An asparagine on an exposed helix of the target offers both its side chain and its backbone to the CDR3 loop of a nanobody. The target is a cation transporter dimerization domain-containing protein from an unclassified Pseudoalteromonas, possibly represented here by a single domain. All structures and binding outcomes below come from prediction rather than measurement.

Target sequence: APHKETQERIKQSLNEFPEVNGIHHMHFWSLDGERHVLTAHLELSDNFDVKELIKLKQEVAAKLSSYHLSHTTIEFEFLNENCRDEAE

Starting nanobody, 124 residues: QVQLVESGGSLVQPGGSLRLSCAASGRTSSLSDMGWFRQAPGKEREFVAAIDLSYGFTNYADSAKGRFTLSRDNTKNTVYLQMNSLKPDDTAVYYCAALRKDRSSTKARAYAYWGQGTQVTVSS

Numbering runs sequentially along each chain, with no antibody scheme. The asparagine is the target's Asn15. The nanobody's CDR2 faces Lys4, Glu5, Glu8 and Gln12 on the same helix, while CDR3 reaches the following loop and the strand bearing Asn21 and Ile23. Every swap is made in the nanobody, on the best design so far.

## Trial 1: positions 55 and 107

The predicted effect of Y55F+K107Q on target engagement is a large reduction from the starting design. In CDR2, Tyr55 rests against the target's Lys4 and hydrogen-bonds to it. In CDR3, Lys107 bonds to the target backbone at Asn15, Phe17 and Val20 and lies against Asn21. The variant cannot be placed reliably. Losing either the tyrosine hydroxyl or the lysine's charged amine, well suited to a cluster of carbonyls, could be responsible.

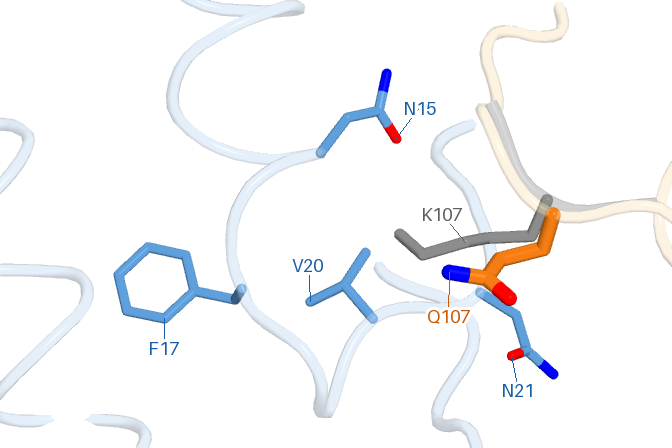
K107Q beside target residues Asn15, Phe17, Val20 and Asn21, with the old side chain gray, the new one orange and the target's residues blue. In every panel, a dashed line is a polar contact in that particular model; the text follows the consensus of the predictions, so the two can differ.

## Trial 2: positions 100 and 105

What R100S+S105R does to predicted binding is reduce it sharply, leaving no dependable pose. In CDR3, Arg100 only grazes the target's Glu86, whereas Ser105 hydrogen-bonds to the backbone of the target's Asn21. A long arginine may not fit where serine sits so close to the main chain, though the swaps are not tested separately.

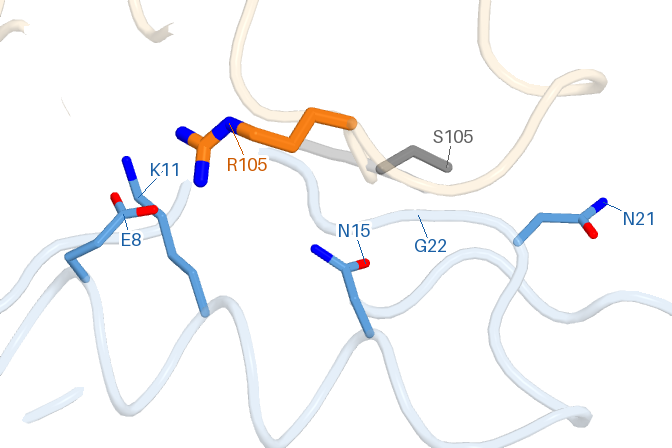
S105R, laid onto the earlier design's pose, near target residues Asn15, Asn21 and Gly22.

## Trial 3: positions 57 and 59

With F57L+N59F, the nanobody is expected to bind far more loosely. In CDR2, Phe57 covers the target's Lys4, Glu5 and Glu8, and Asn59 touches Gln12 on the same helix. No convincing complex emerges for the variant. Leucine may cover the helix less well than a flat ring, or the new phenylalanine may crowd it.

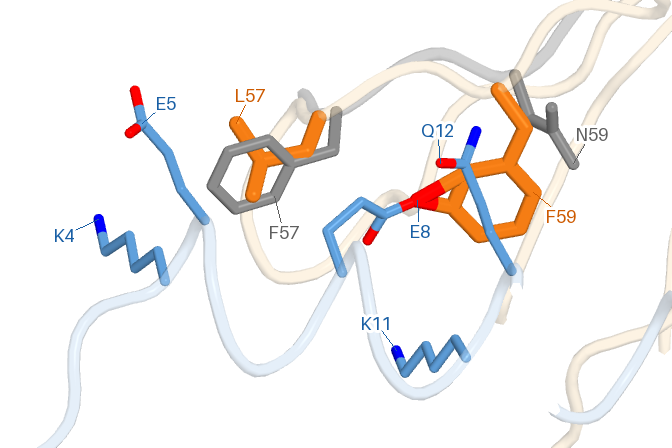
F57L+N59F near target residues Lys4, Glu5, Glu8 and Gln12.

## Trial 4: positions 57 and 104

F57I+S104G greatly weakens predicted affinity. The ring at 57 is again removed, this time along with the side chain of Ser104, a CDR3 residue that hydrogen-bonds to the target's Asn15 and pairs backbone to backbone with Ile23. The variant finds no settled placement. Glycine could loosen that pairing, but its effect cannot be separated from isoleucine's.

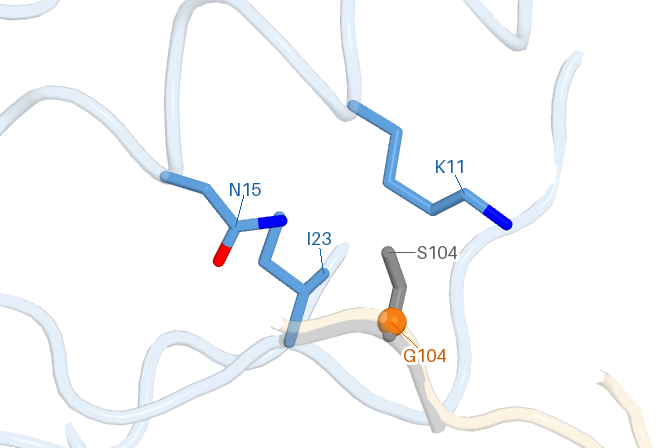
S104G near target residues Lys11, Asn15 and Ile23.

## Trial 5: position 110

Applied to the best design so far, A110L strongly disfavors binding in the model, and the pose becomes uncertain. Ala110 in CDR3 only brushes the target's Asn21, so lost contact hardly explains the result. There may be too little room for leucine, either against the target or within the loop.

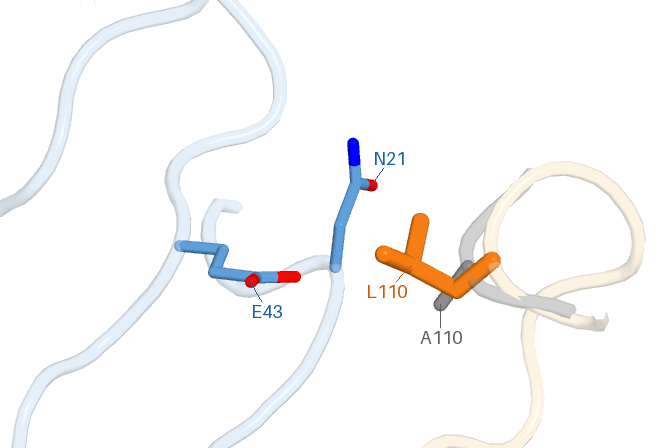
A110L near target residues Asn21 and Glu43.

## Trial 6: positions 57 and 59

The nanobody with F57Y+N59D is predicted to roughly match the best design so far. Tyr57 covers the target's Lys4, Glu5 and Glu8 as phenylalanine does, and Asp59 keeps the contact with Gln12. Both swaps largely preserve shape, which probably explains the tolerance. With no gain, the starting design stays.

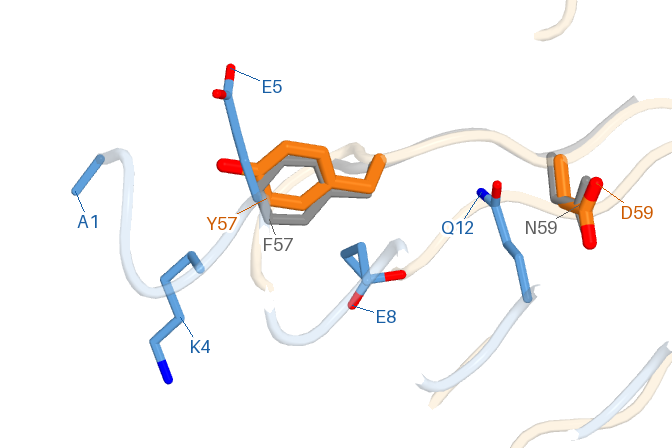
F57Y+N59D near target residues Lys4, Glu5, Glu8 and Gln12.

## Trial 7: positions 55 and 57

The computed effect of Y55K+F57E on target engagement is a reduction. Lys55 gives up the tyrosine's contacts with the target's Lys4 and merely skims Gln7. Glu57 touches only the target's Glu8, bringing negative charges together. The nanobody's Asp52 is no longer close to Glu8, a possible relief, but Asn59 also loses the target's Gln12. Both new charges appear mismatched to this stretch of helix.

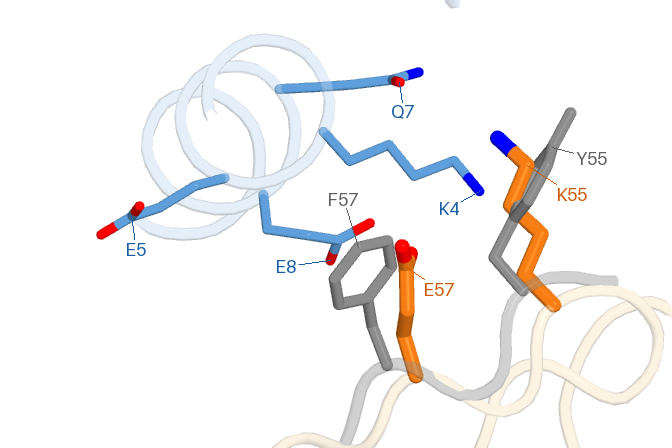
Y55K+F57E near target residues Lys4, Glu5, Gln7 and Glu8.

## Trial 8: positions 103 and 104

What R103V+S104W does to predicted binding is improve it, and both swaps are carried forward. Arg103's salt bridge to the target's Glu86 gives way to a contact between Val103 and the target's His24. Trp104 loses serine's hydrogen bond to the target's Asn15 but spreads across Lys11, Gln12, Asn15 and Ile23, keeping the backbone pairing with Ile23.

Nearby, the nanobody's Ser105 and the backbone of Thr106 gain hydrogen bonds to Asn15. Asn59 trades packing for a hydrogen bond with the target's Gln12, and Phe57 loses the target's Glu5. A broad ring spanning helix and strand is a plausible source of the gain, though valine may share the credit.

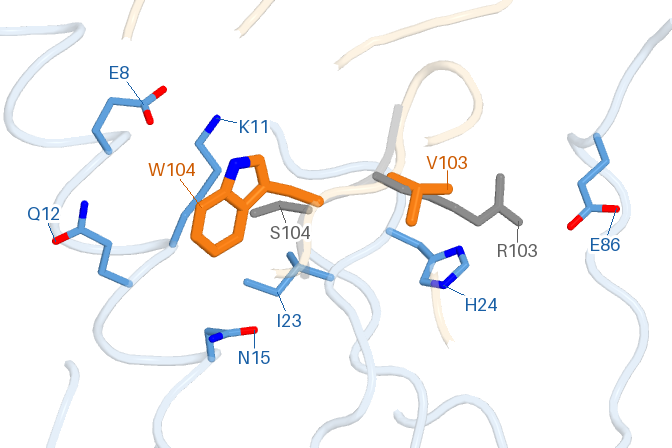
R103V+S104W near target residues Lys11, Gln12, Asn15, Ile23, His24 and Glu86.

## Trial 9: positions 106 and 110

With T106R+A110S, the nanobody is expected to bind much more loosely than the best design so far. Thr106 in CDR3 lies against the target's Asn15 and bonds to it through side chain and backbone, while Ala110 sits at the fringe of the target's Asn21. The variant has no trustworthy pose. Losing the threonine hydroxyl or making position 110 polar might each matter.

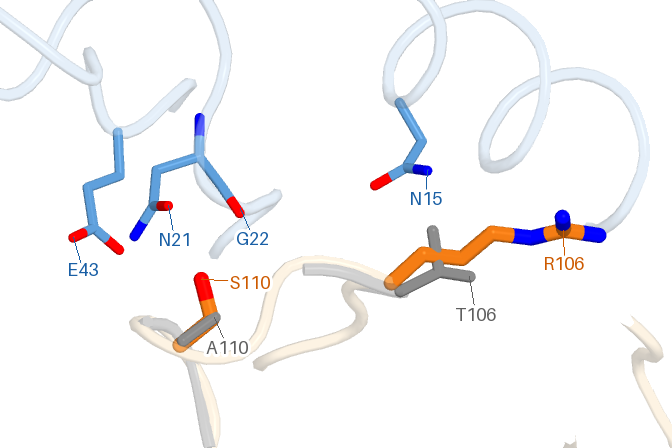
T106R+A110S, laid onto the earlier design's pose, near target residues Asn15, Asn21 and Glu43.

## Trial 10: position 55

Y55D improves predicted affinity and is kept. Tyr55, which in this design simply leans on the target's Lys4, becomes an aspartate that forms a salt bridge with it. The nanobody's Asp52 gains a salt bridge to the same lysine. Since the swap stands alone, the gain belongs to it, most likely through charge complementarity.

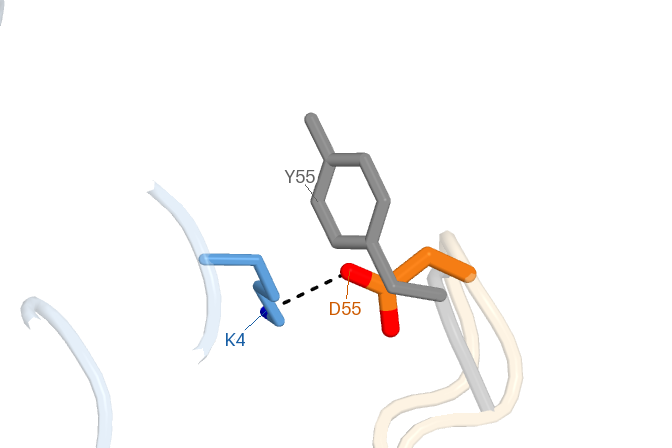
Y55D beside the target's Lys4.

## Trial 11: positions 55 and 102

Applied to the best design so far, D55R+D102H is predicted to disfavor binding heavily. The salt bridges from positions 52 and 55 to the target's Lys4 disappear, and Arg55 lies near the like charge of the target's Lys11. In CDR3, His102 retains aspartate's backbone pairing with the target's His25 and adds packing there. The charge reversal at 55 is therefore the likelier cause.

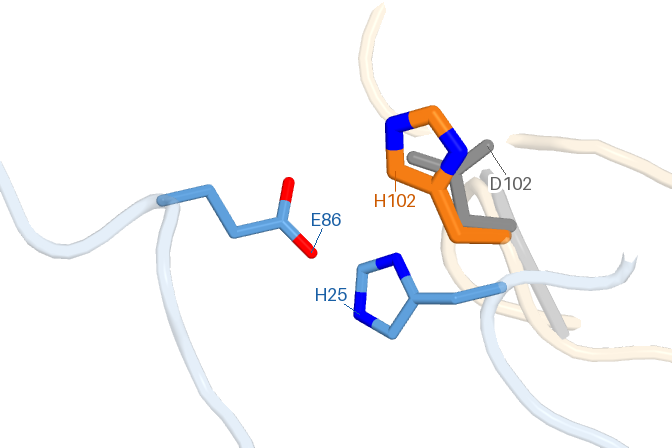
D102H near target residues His25 and Glu86.

## Trial 12: positions 55 and 57

The nanobody with D55Y+F57Y underperforms the best design so far in the prediction. Tyr55 returns to resting against the target's Lys4 without a salt bridge. Tyr57 keeps Lys4 but loses phenylalanine's contact with the target's Glu8, and Trp104 no longer packs against the target's Ile23. Undoing the favorable swap of trial 10 could be explanation enough.

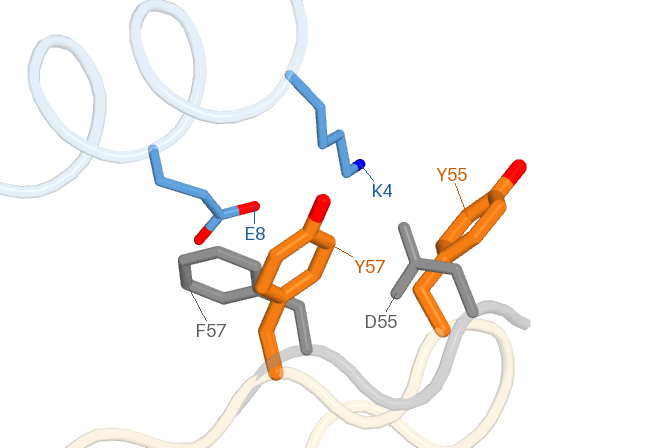
D55Y+F57Y near target residues Lys4 and Glu8.

## Trial 13: positions 52 and 57

The modelled effect of D52R+F57Y on target engagement is a decrease. Asp52 in CDR2 bridges to the target's Lys4 while sitting near the like-charged Glu8. Arginine inverts this, bridging to Glu8 but approaching the target's Lys4 and Lys11. Tyr57 keeps phenylalanine's contacts with Lys4 and Glu8, which suggests that the loss comes mainly from placing a positive charge among lysines.

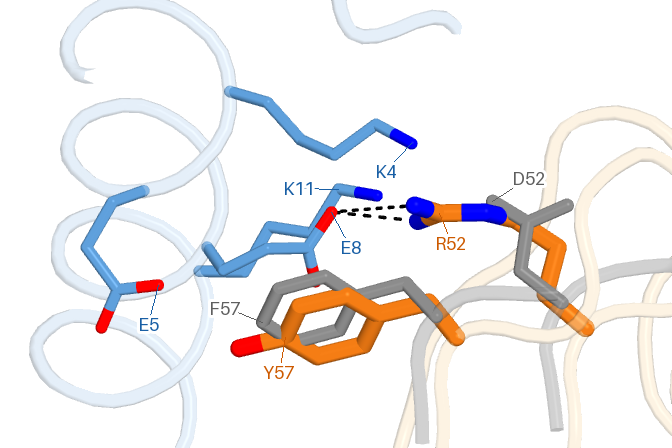
D52R+F57Y near target residues Lys4, Glu8 and Lys11.

## Trial 14: position 59

What N59L does to predicted binding is essentially nothing, and Asn59 stays. Its hydrogen bonds to the target's Glu8 and Gln12 are replaced by leucine's packing against Gln12, and Ala110 settles against the target's Asn21. The bonds seem either to contribute little or to be offset by the new packing.

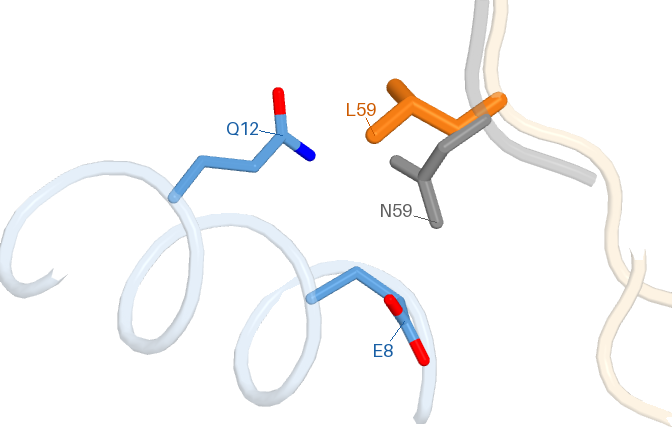
N59L near target residues Glu8 and Gln12.

## Trial 15: positions 57 and 106

With F57W+T106R, the nanobody is expected to bind more tightly, and both swaps are retained. Trp57 extends the ring's coverage from the target's Lys4 and Glu8 to Glu5. Arg106 loses threonine's side-chain bond to the target's Asn15, keeps the backbone bond and lies along Gln12. Added helix coverage may explain the gain, but neither swap is isolated. T106R is evidently tolerated here, which casts suspicion on A110S in trial 9, although the surrounding design differs.

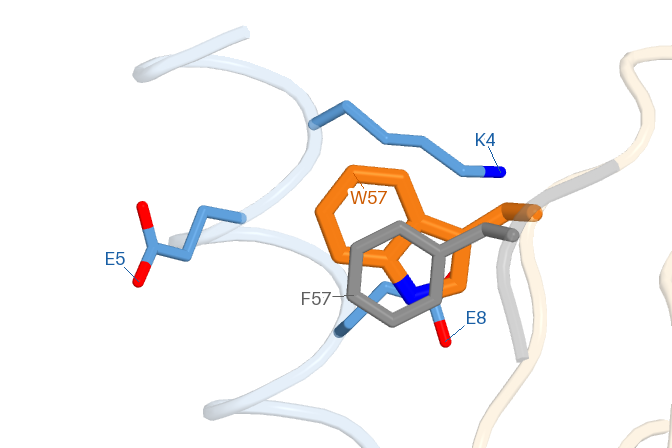
F57W near target residues Lys4, Glu5 and Glu8.

## Trial 16: position 104

W104M severely weakens predicted affinity, and the complex can no longer be modelled with confidence. The swap alone removes the ring lying across the target's Lys11, Gln12, Asn15 and Ile23. Hydrophobicity appears insufficient: flexible methionine offers neither tryptophan's broad face nor the hydroxyl with which the original serine bonds to Asn15.

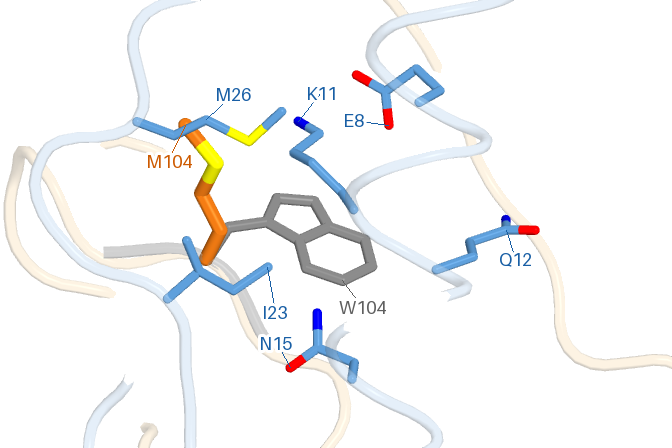
W104M near target residues Lys11, Gln12, Asn15 and Ile23.

## Trial 17: positions 100 and 104

Applied to the best design so far, R100N+W104F strongly disfavors computed binding, with no reliable pose. Arg100 has no persistent target contact, so the loss of Trp104 is the more obvious suspect, as phenylalanine may be too small to span helix and strand. However, both variants that replace Arg100 fare badly, and it could help shape CDR3.

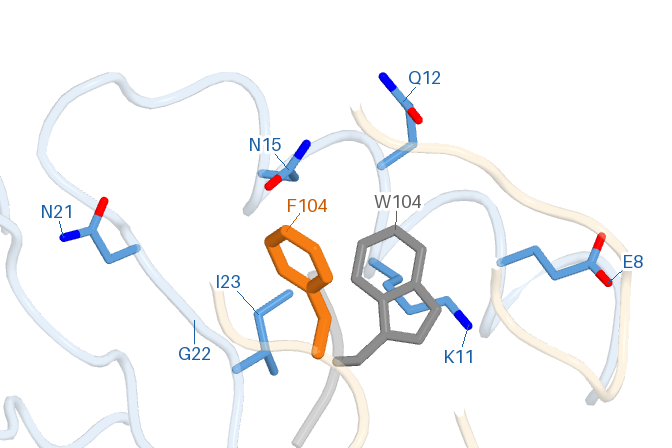
W104F near target residues Lys11, Gln12, Asn15 and Ile23.

## What the predictions favor

The best design overall is that of trial 15, carrying Y55D+F57W+R103V+S104W+T106R. Its interface is modelled with confidence, and its predicted binding is far better than that of the start.

Final sequence: QVQLVESGGSLVQPGGSLRLSCAASGRTSSLSDMGWFRQAPGKEREFVAAIDLSDGWTNYADSAKGRFTLSRDNTKNTVYLQMNSLKPDDTAVYYCAALRKDVWSRKARAYAYWGQGTQVTVSS

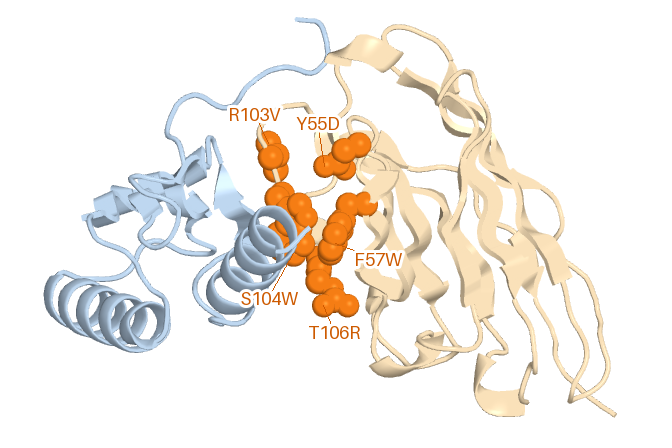
The whole final complex, with the target pale blue, the nanobody pale orange and the side chains that differ from the start as orange spheres.

In CDR2, the predictions favor aspartates at 52 and 55, facing the target's Lys4, and an aromatic ring at 57 over Lys4, Glu5 and Glu8. Position 59 is more permissive, accepting asparagine, aspartate or leucine.

In CDR3, they favor tryptophan at 104, spanning the target's helix and strand, with backbone pairing from 102 and 104 to the target's His25 and Ile23. Val103 rests against the target's His24. Ser105 and the backbone of Arg106 bond to the target's Asn15, and Lys107 supplies an amine to the backbone of Asn15, Phe17 and Val20, though none of these is tested alone.

The clearest swaps to avoid are methionine at 104 and leucine at 110, where alanine is the safe choice. Paired trials also argue, less decisively, against positive charge at 52 or 55, a non-aromatic residue at 57, phenylalanine or glycine at 104, bulk at 105, and replacing Arg100 or Lys107.